# Fitting a minibinder to the loops of a HIT domain-containing protein

A proline, its side chain closed into a rigid, nonpolar ring, sits in a surface loop of the HIT domain-containing protein that served as the target here. The starting design, a 75-residue minibinder, laid its first helix across that loop and a second one nearby.

Target sequence: MCVFCNKINFILENELAGAFYDTSPVNKGHMLIIPKKHKVDYFDLSIEEKIAIDKLLQEGKQLLDEKYQPDAYNIGANCGVDAGQSILHCHIHLIPRYHGDMLEPKGGVRGVIPSKHAY

Starting binder sequence: MTAEERYFERKADLAIWKYEESEETGIPSIPFLDHVPDDIAEMAEAFAELNFKTPEAKAALLATVERVYARKQAQ

Folding the sequences together gives this model.
């Protein structure tokens, strides 16, 4: 049973997608955006679902800018268990970043393999 | 402020945010707790255990949460 297919209290929503706060946030305001239909990862999304998710990414950024004034953002998805996907329902991370939240932030998403963070 | 002090302030911001979200939703936000934390001190203890290994780092987080939370409540 997919935990994201069941009732979720979305904070942002449109016809094909919804957004809610991650229960295991890495930073204040960490948001997840998901398709309403069960799609395993980003590569299973229709073009319409990608558009709907992108609209919520934009709305999510606006909401987070207003509430928390983050200094930056990371956007990402884990596609496949070997990339760390633990829930097999597509979820896009919108992660607000704040000055000083990491001692060496350069590299960003390269840090999915920690030894490759710095280049 | 040093880079290390700023780092702990950002971790404190996150712990406080998790506490405030759990109060609003009624949903526990720490994996090994079976209840919503009763106050910020309980949240900070659980957050420190979850995110830090050394007693020194845990103590730094706890002190930082206390300072940051008190400042927020005075606003």
């Amino acid at each position: 049973m997919c935990v994201f297919c069941n009732k979720i209290n979305f904070i942002l929503e449109n016809e094909l997608a919804g957004a809610f706060y991650d229960t295991s946030p890495v930073n204040k305001g960490h948001m997840l955006i998901i398709p309403k239909k069960h799609k395993v990862d980003y590569f299973d999304l229709s073009i319409e679902e990608k558009i709907a998710i992108d609209k919520l990414l934009q709305e999510g950024k606006q909401l987070l800018d207003e509430k928390y004034q983050p200094d930056a953002y990371n956007i990402g998805a884990n596609c496949g268990v070997d990339a760390g996907q633990s829930i097999l329902h597509c979820h896009i991370h919108l992660i607000p970043r704040y000055h000083g939240d990491m001692l060496e932030p350069k590299g960003g998403v390269r840090g999915v393999i920690p030894s490759k963070h710095a280049y | 402020m040093t880079a290390e002090e700023r780092y702990f302030e950002r971790k404190a911001d996150l712990a406080i945010w998790k506490y405030e979200e759990s109060e609003e939703t009624g949903i526990p936000s720490i994996p090994f707790l079976d209840h919503v934390p009763d106050d910020i001190a309980e949240m900070a203890e659980a957050f420190a255990e979850l995110n830090f290994k050394t007693p020194e780092a845990k103590a730094a987080l706890l002190a930082t949460v206390e300072r940051v939370y008190a400042r927020k409540q005075a606003q």

The binder's L14, W17 and K18 gathered around the proline, target P25, while its R6, Y7 and R10 met the target loop running from Y98 to M102. Each mutant was made from the running best, at first the starting design, and compared with it. All structures and outcomes were computed, and none was measured in an experiment.

## Mutant 1: L to M at position 14

The variant with L to M at position 14 was predicted to behave as a compromised binder. In the first helix, L14 had rested against target P25, V26 and N27. With methionine, the binder could not be placed reliably. Both residues are hydrophobic, so leucine's compact, branched shape may have mattered.

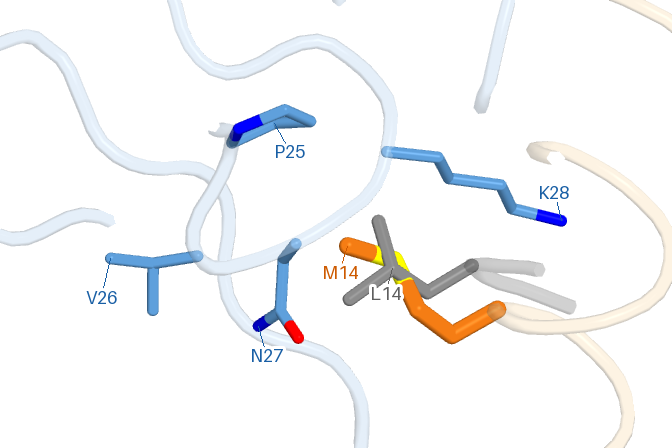
L to M at binder position 14, with the old side chain in gray, the new one in orange, and target P25, V26, N27 and K28 in blue. Throughout, dashed lines are the polar contacts of just the one model drawn; the discussion ignores those that don't recur across predictions.

## Mutant 2: Y to I at position 7

When Y to I at position 7 was introduced into the running best, predicted binding declined. Y7, early in the first helix, had lain against target D101 and M102, and the isoleucine version had no dependable binding geometry. A broad aromatic ring probably covered this stretch of loop better than a short aliphatic group could.

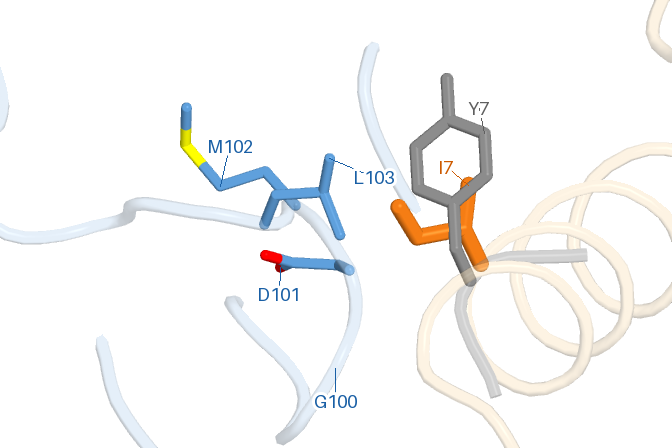
Y to I at binder position 7, beside target G100, D101, M102 and L103.

## Mutant 3: W to E at position 17

The binder bearing W to E at position 17 was expected to stick to the target less well than the running best. W17 had reached from the first helix to target Y21, P25, K28, G29 and Y68, hydrogen bonding to Y68. Glutamate left the placement uncertain, plausibly because it lacks both the large flat ring and its NH donor.

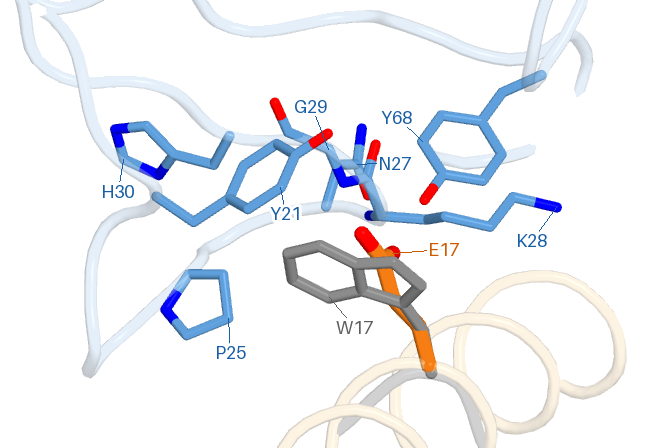
W to E at binder position 17, laid onto the earlier design's pose, with target residues including Y21, P25, K28 and Y68.

## Mutant 4: L to S at position 14

Changing L to S at position 14 gave a weaker binder in the prediction. No convincing complex emerged. Serine is small and polar, and would probably leave bare much of the surface that leucine had covered on target P25, V26 and N27.

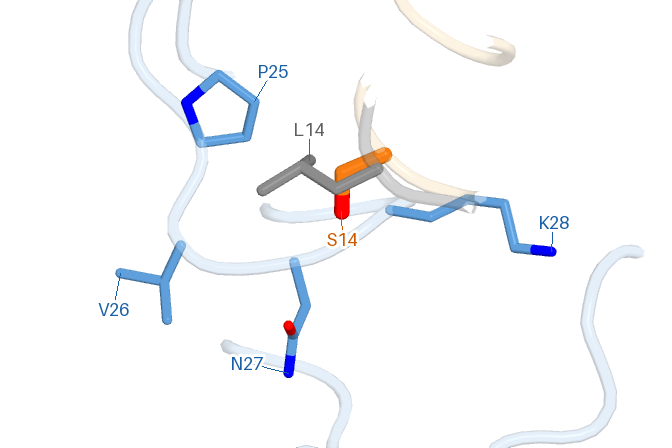
L to S at binder position 14, near target P25, V26, N27 and K28.

## Mutant 5: R to Y at position 10

With R to Y at position 10, computed binding fell. From the first helix, R10 had leaned on target Y98 and D101 and hydrogen bonded to the backbone of H99. The tyrosine mutant's orientation was unresolved. A flexible, positive side chain may suit a spot next to an aspartate better than a stiff, neutral ring.

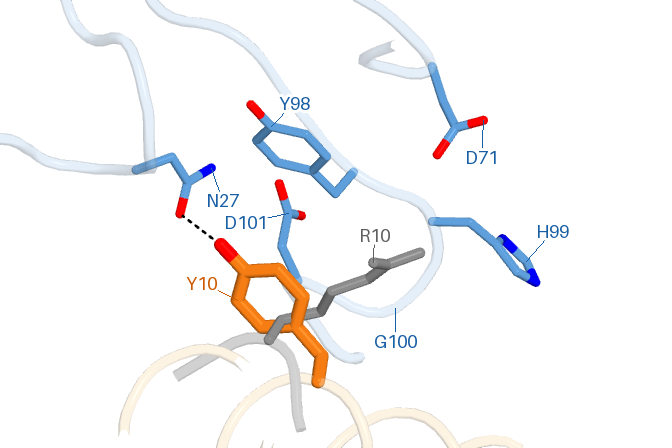
R to Y at binder position 10, among target residues including D71, Y98, H99 and D101.

## Mutant 6: S to M at position 29

The binder bearing S to M at position 29 was predicted to stick to the target better than the running best. S29, in a binder loop, had only grazed target T23, whereas methionine settled against both T23 and P25. Its long, nonpolar chain seemed well matched to the threonine's methyl group and the proline ring.

Elsewhere, binder I27 came to rest on T23 and binder R10 formed a salt bridge with target D71, so the benefit may have extended beyond the methionine itself. This mutant became the running best.

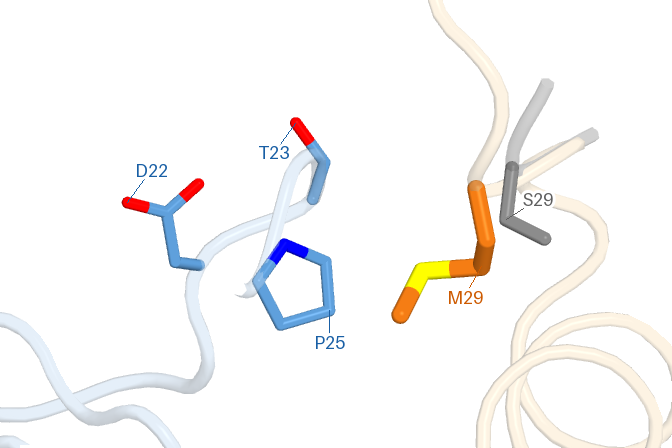
S to M at binder position 29, alongside target D22, T23 and P25.

## Mutant 7: L to M at position 14

The variant with L to M at position 14, now made alongside M29, was modelled as a severely compromised binder. In this background L14 contacted target P25 and N27, and methionine again yielded no trustworthy arrangement. The added loop contacts apparently could not make up for losing leucine.

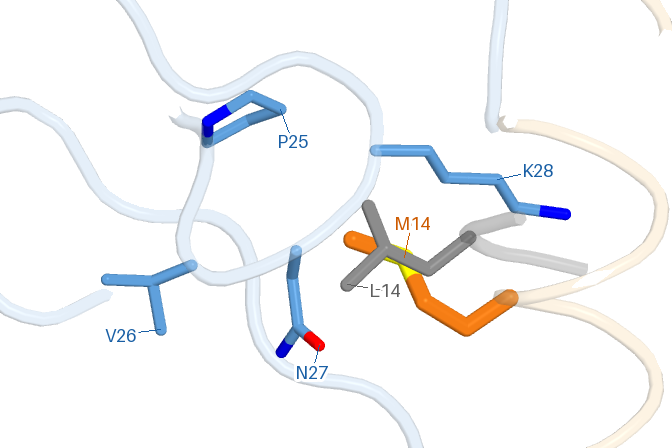
L to M at binder position 14, next to target P25, V26, N27 and K28.

## Mutant 8: D to Y at position 13

When D to Y at position 13 was introduced, predicted binding declined. D13, in the first helix, had only brushed target K28. Tyrosine found no consistent partner, and the binder adopted a different pose. The added bulk or the lost negative charge near the lysine could have been responsible, but so faint an original contact did not settle the matter.

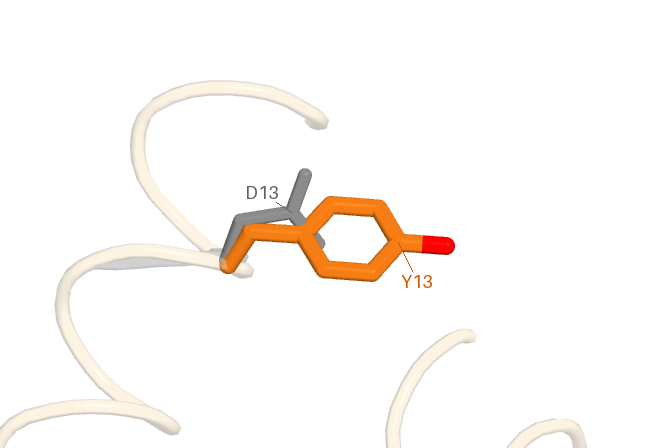
D to Y at binder position 13, with the old binder laid onto the new pose and no target residue close enough to be drawn.

## Mutant 9: W to L at position 17

The binder bearing W to L at position 17 was expected to stick far less well than the running best. Leucine kept the position hydrophobic, yet the complex could not be modelled with confidence. Like glutamate, it could supply neither tryptophan's breadth across target Y21, P25, K28 and G29 nor a ring NH for Y68. That suggested that greasiness alone was not enough.

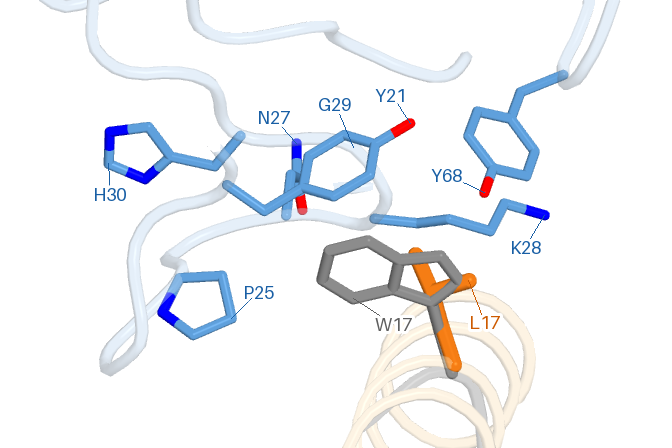
W to L at binder position 17, laid onto the earlier design's pose, with target residues including Y21, P25, G29 and Y68.

## Mutant 10: L to G at position 14

Changing L to G at position 14 produced a much poorer predicted binder. Glycine removed the side chain that had met target P25 and N27, and the binder's position became uncertain. Glycine also tends to loosen helices, which may have added to the cost of the missing contact.

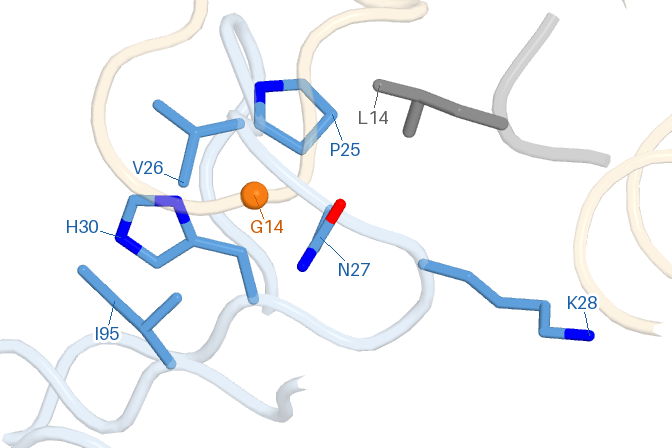
L to G at binder position 14, laid onto the earlier design's pose, near target residues including P25, V26 and N27.

## Mutant 11: E to Q at position 21

When E to Q at position 21 was introduced, computed binding improved. This residue of the binder's first helix made only glancing contact with the target's Y21, both before and after, so the contacts did not explain the gain. Glutamine keeps glutamate's size without its charge, which might have helped near the acidic target D22. The change was carried forward with M29.

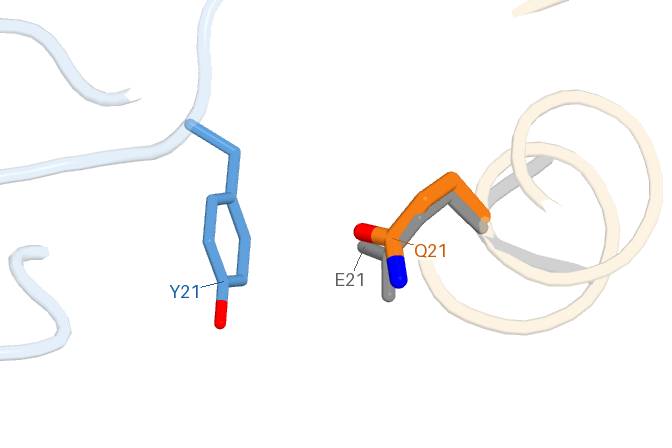
E to Q at binder position 21, beside the target's Y21.

## Mutant 12: R to H at position 6

The binder bearing R to H at position 6 was predicted to hold the target less well than the running best. R6, near the start of the first helix, had lain along target H99 and G100. Histidine kept those contacts and added a hydrogen bond to the H99 backbone, so they offered no clear reason for the decline. Arginine's length or positive charge may have been worth more than the new bond.

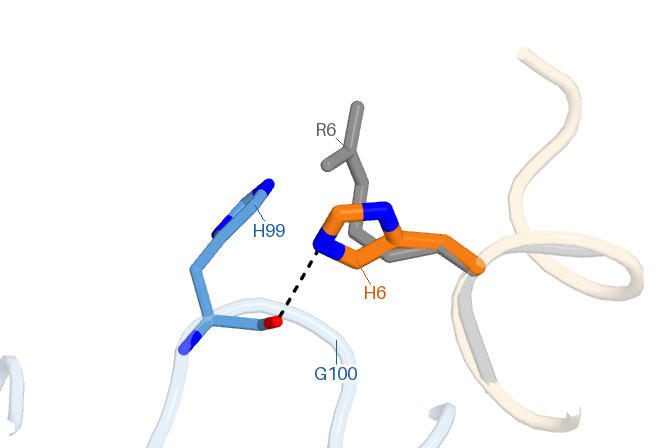
R to H at binder position 6, with target H99 and G100.

## Mutant 13: K to M at position 18

The variant with K to M at position 18 was predicted to behave as a greatly improved binder. Both side chains reached from the first helix to target P25, so the partner stayed the same. The likely difference was chemical: methionine offers similar reach without a charged tip that prefers water, making it a more natural neighbor for a proline ring. M18 joined Q21 and M29 in the running best.

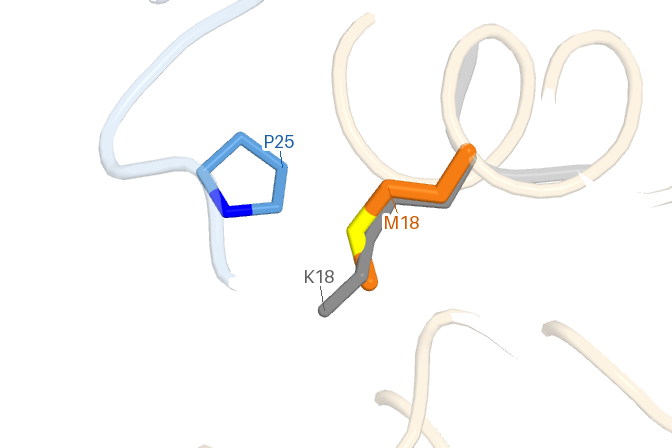
K to M at binder position 18, next to target P25.

## Mutant 14: M to N at position 29

With M to N at position 29, modelled binding declined. Asparagine still met target T23 but lost methionine's contact with P25. Like the original serine, it was probably too short and polar to cover the proline from the binder's loop.

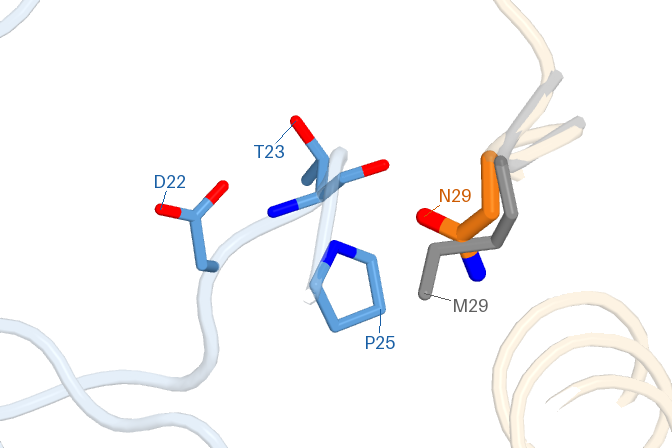
M to N at binder position 29, near target D22, T23 and P25.

## Mutant 15: M to K at position 29

The binder bearing M to K at position 29 was expected to stick far less well than the running best. Lysine stayed against target T23 and hydrogen bonded to the backbone of D22, but it gave up P25, and binder I27 lost its contact with T23. Length alone evidently did not suffice, and the new polar bond seemed a poor trade for nonpolar packing.

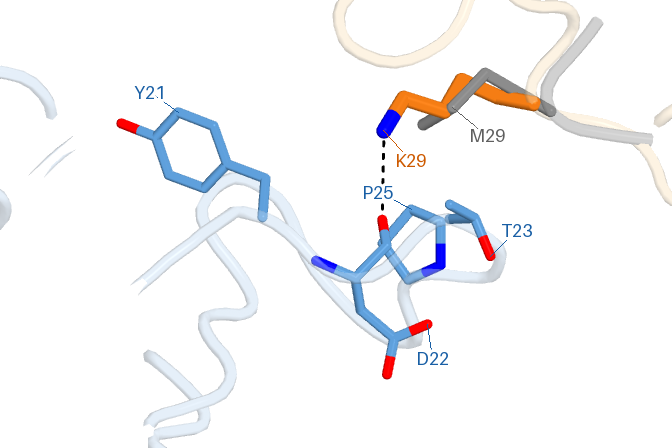
M to K at binder position 29, with target Y21, D22, T23 and P25.

## Mutant 16: L to E at position 14

Changing L to E at position 14 gave a badly compromised binder in the prediction. Glutamate kept the contact with target N27 but lost P25. Next door, binder D13 moved against target K28 and formed a salt bridge, which did not rescue the mutant. Putting a charge in place of the hydrophobic cover on the proline was the likely cost.

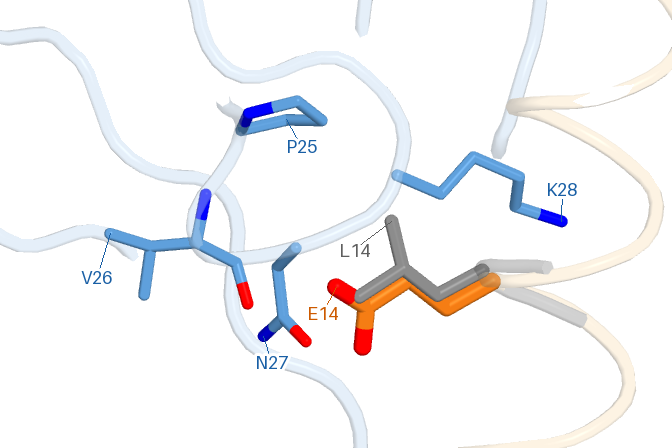
L to E at binder position 14, beside target P25, V26, N27 and K28.

## Mutant 17: L to V at position 14

When L to V at position 14 was introduced, predicted binding declined. Valine, one carbon shorter than leucine, touched target N27 but no longer reached P25. Since the longer methionine had also fared worse, the position appeared to need leucine's particular shape as well as its nonpolar character.

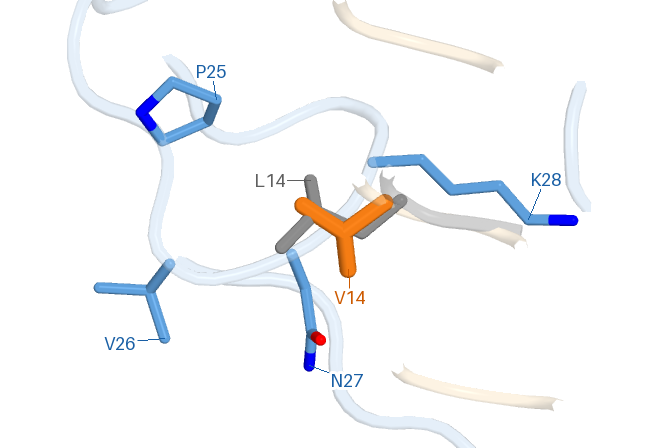
L to V at binder position 14, with target P25, V26, N27 and K28.

## Mutant 18: R to Y at position 10

The binder bearing R to Y at position 10, this time in the M18, Q21 and M29 background, was computed to stick far less well than the running best. Tyrosine spread over target Y98, H99, G100 and D101 and kept the hydrogen bond to the H99 backbone, but binder Y7 lost its contact with D101. Wider coverage apparently could not offset that loss and the removal of a positive charge near the target's aspartates.

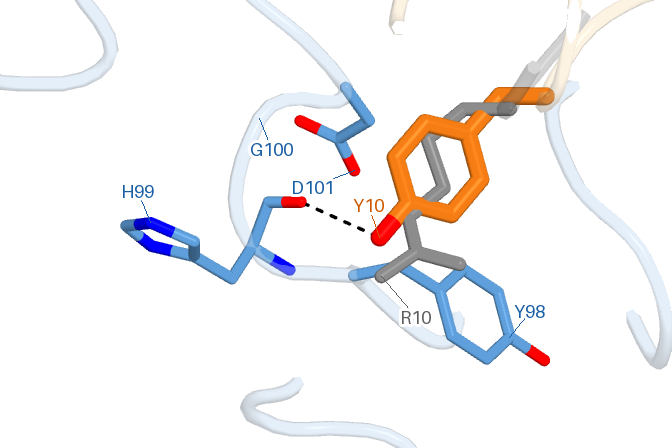
R to Y at binder position 10, against target Y98, H99, G100 and D101.

## What this target wants from a binder

The best design overall came from mutant 13 and carried S to M at position 29, E to Q at position 21 and K to M at position 18. It was predicted to bind far better than the starting design, with a confidently modelled interface.

Final binder sequence: MTAEERYFERKADLAIWMYEQSEETGIPMIPFLDHVPDDIAEMAEAFAELNFKTPEAKAALLATVERVYARKQAQ

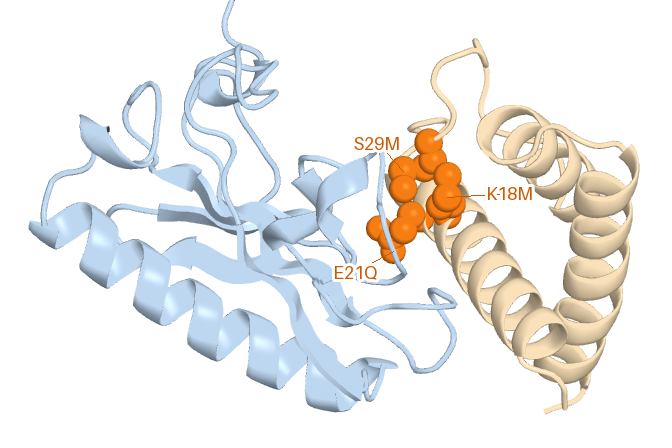
The whole final complex, with the target in pale blue, the binder in pale orange, and side chains that differ from the start as orange spheres.

Above all, the predictions favored nonpolar side chains around target P25. On the binder, that meant leucine at 14, tryptophan at 17 and methionines at 18 and 29, with M29 and I27 also covering target T23. Shape seemed to count too: no replacement matched L14, and neither glutamate nor leucine could stand in for W17, with its broad ring and hydrogen bond to target Y68.

Along the target's Y98 to M102 loop, the predictions favored long, positive arginines at binder positions 6 and 10 and an aromatic tyrosine at 7. At the edge of the interface, they preferred neutral glutamine to glutamate at binder position 21, and aspartate to tyrosine at 13, for less certain reasons.

They argued against charged or small polar residues facing P25, against shrinking L14 or W17, and against trading R10 for tyrosine. An extra hydrogen bond or salt bridge was no guarantee of better predicted binding, especially when it came at the expense of packing on the proline.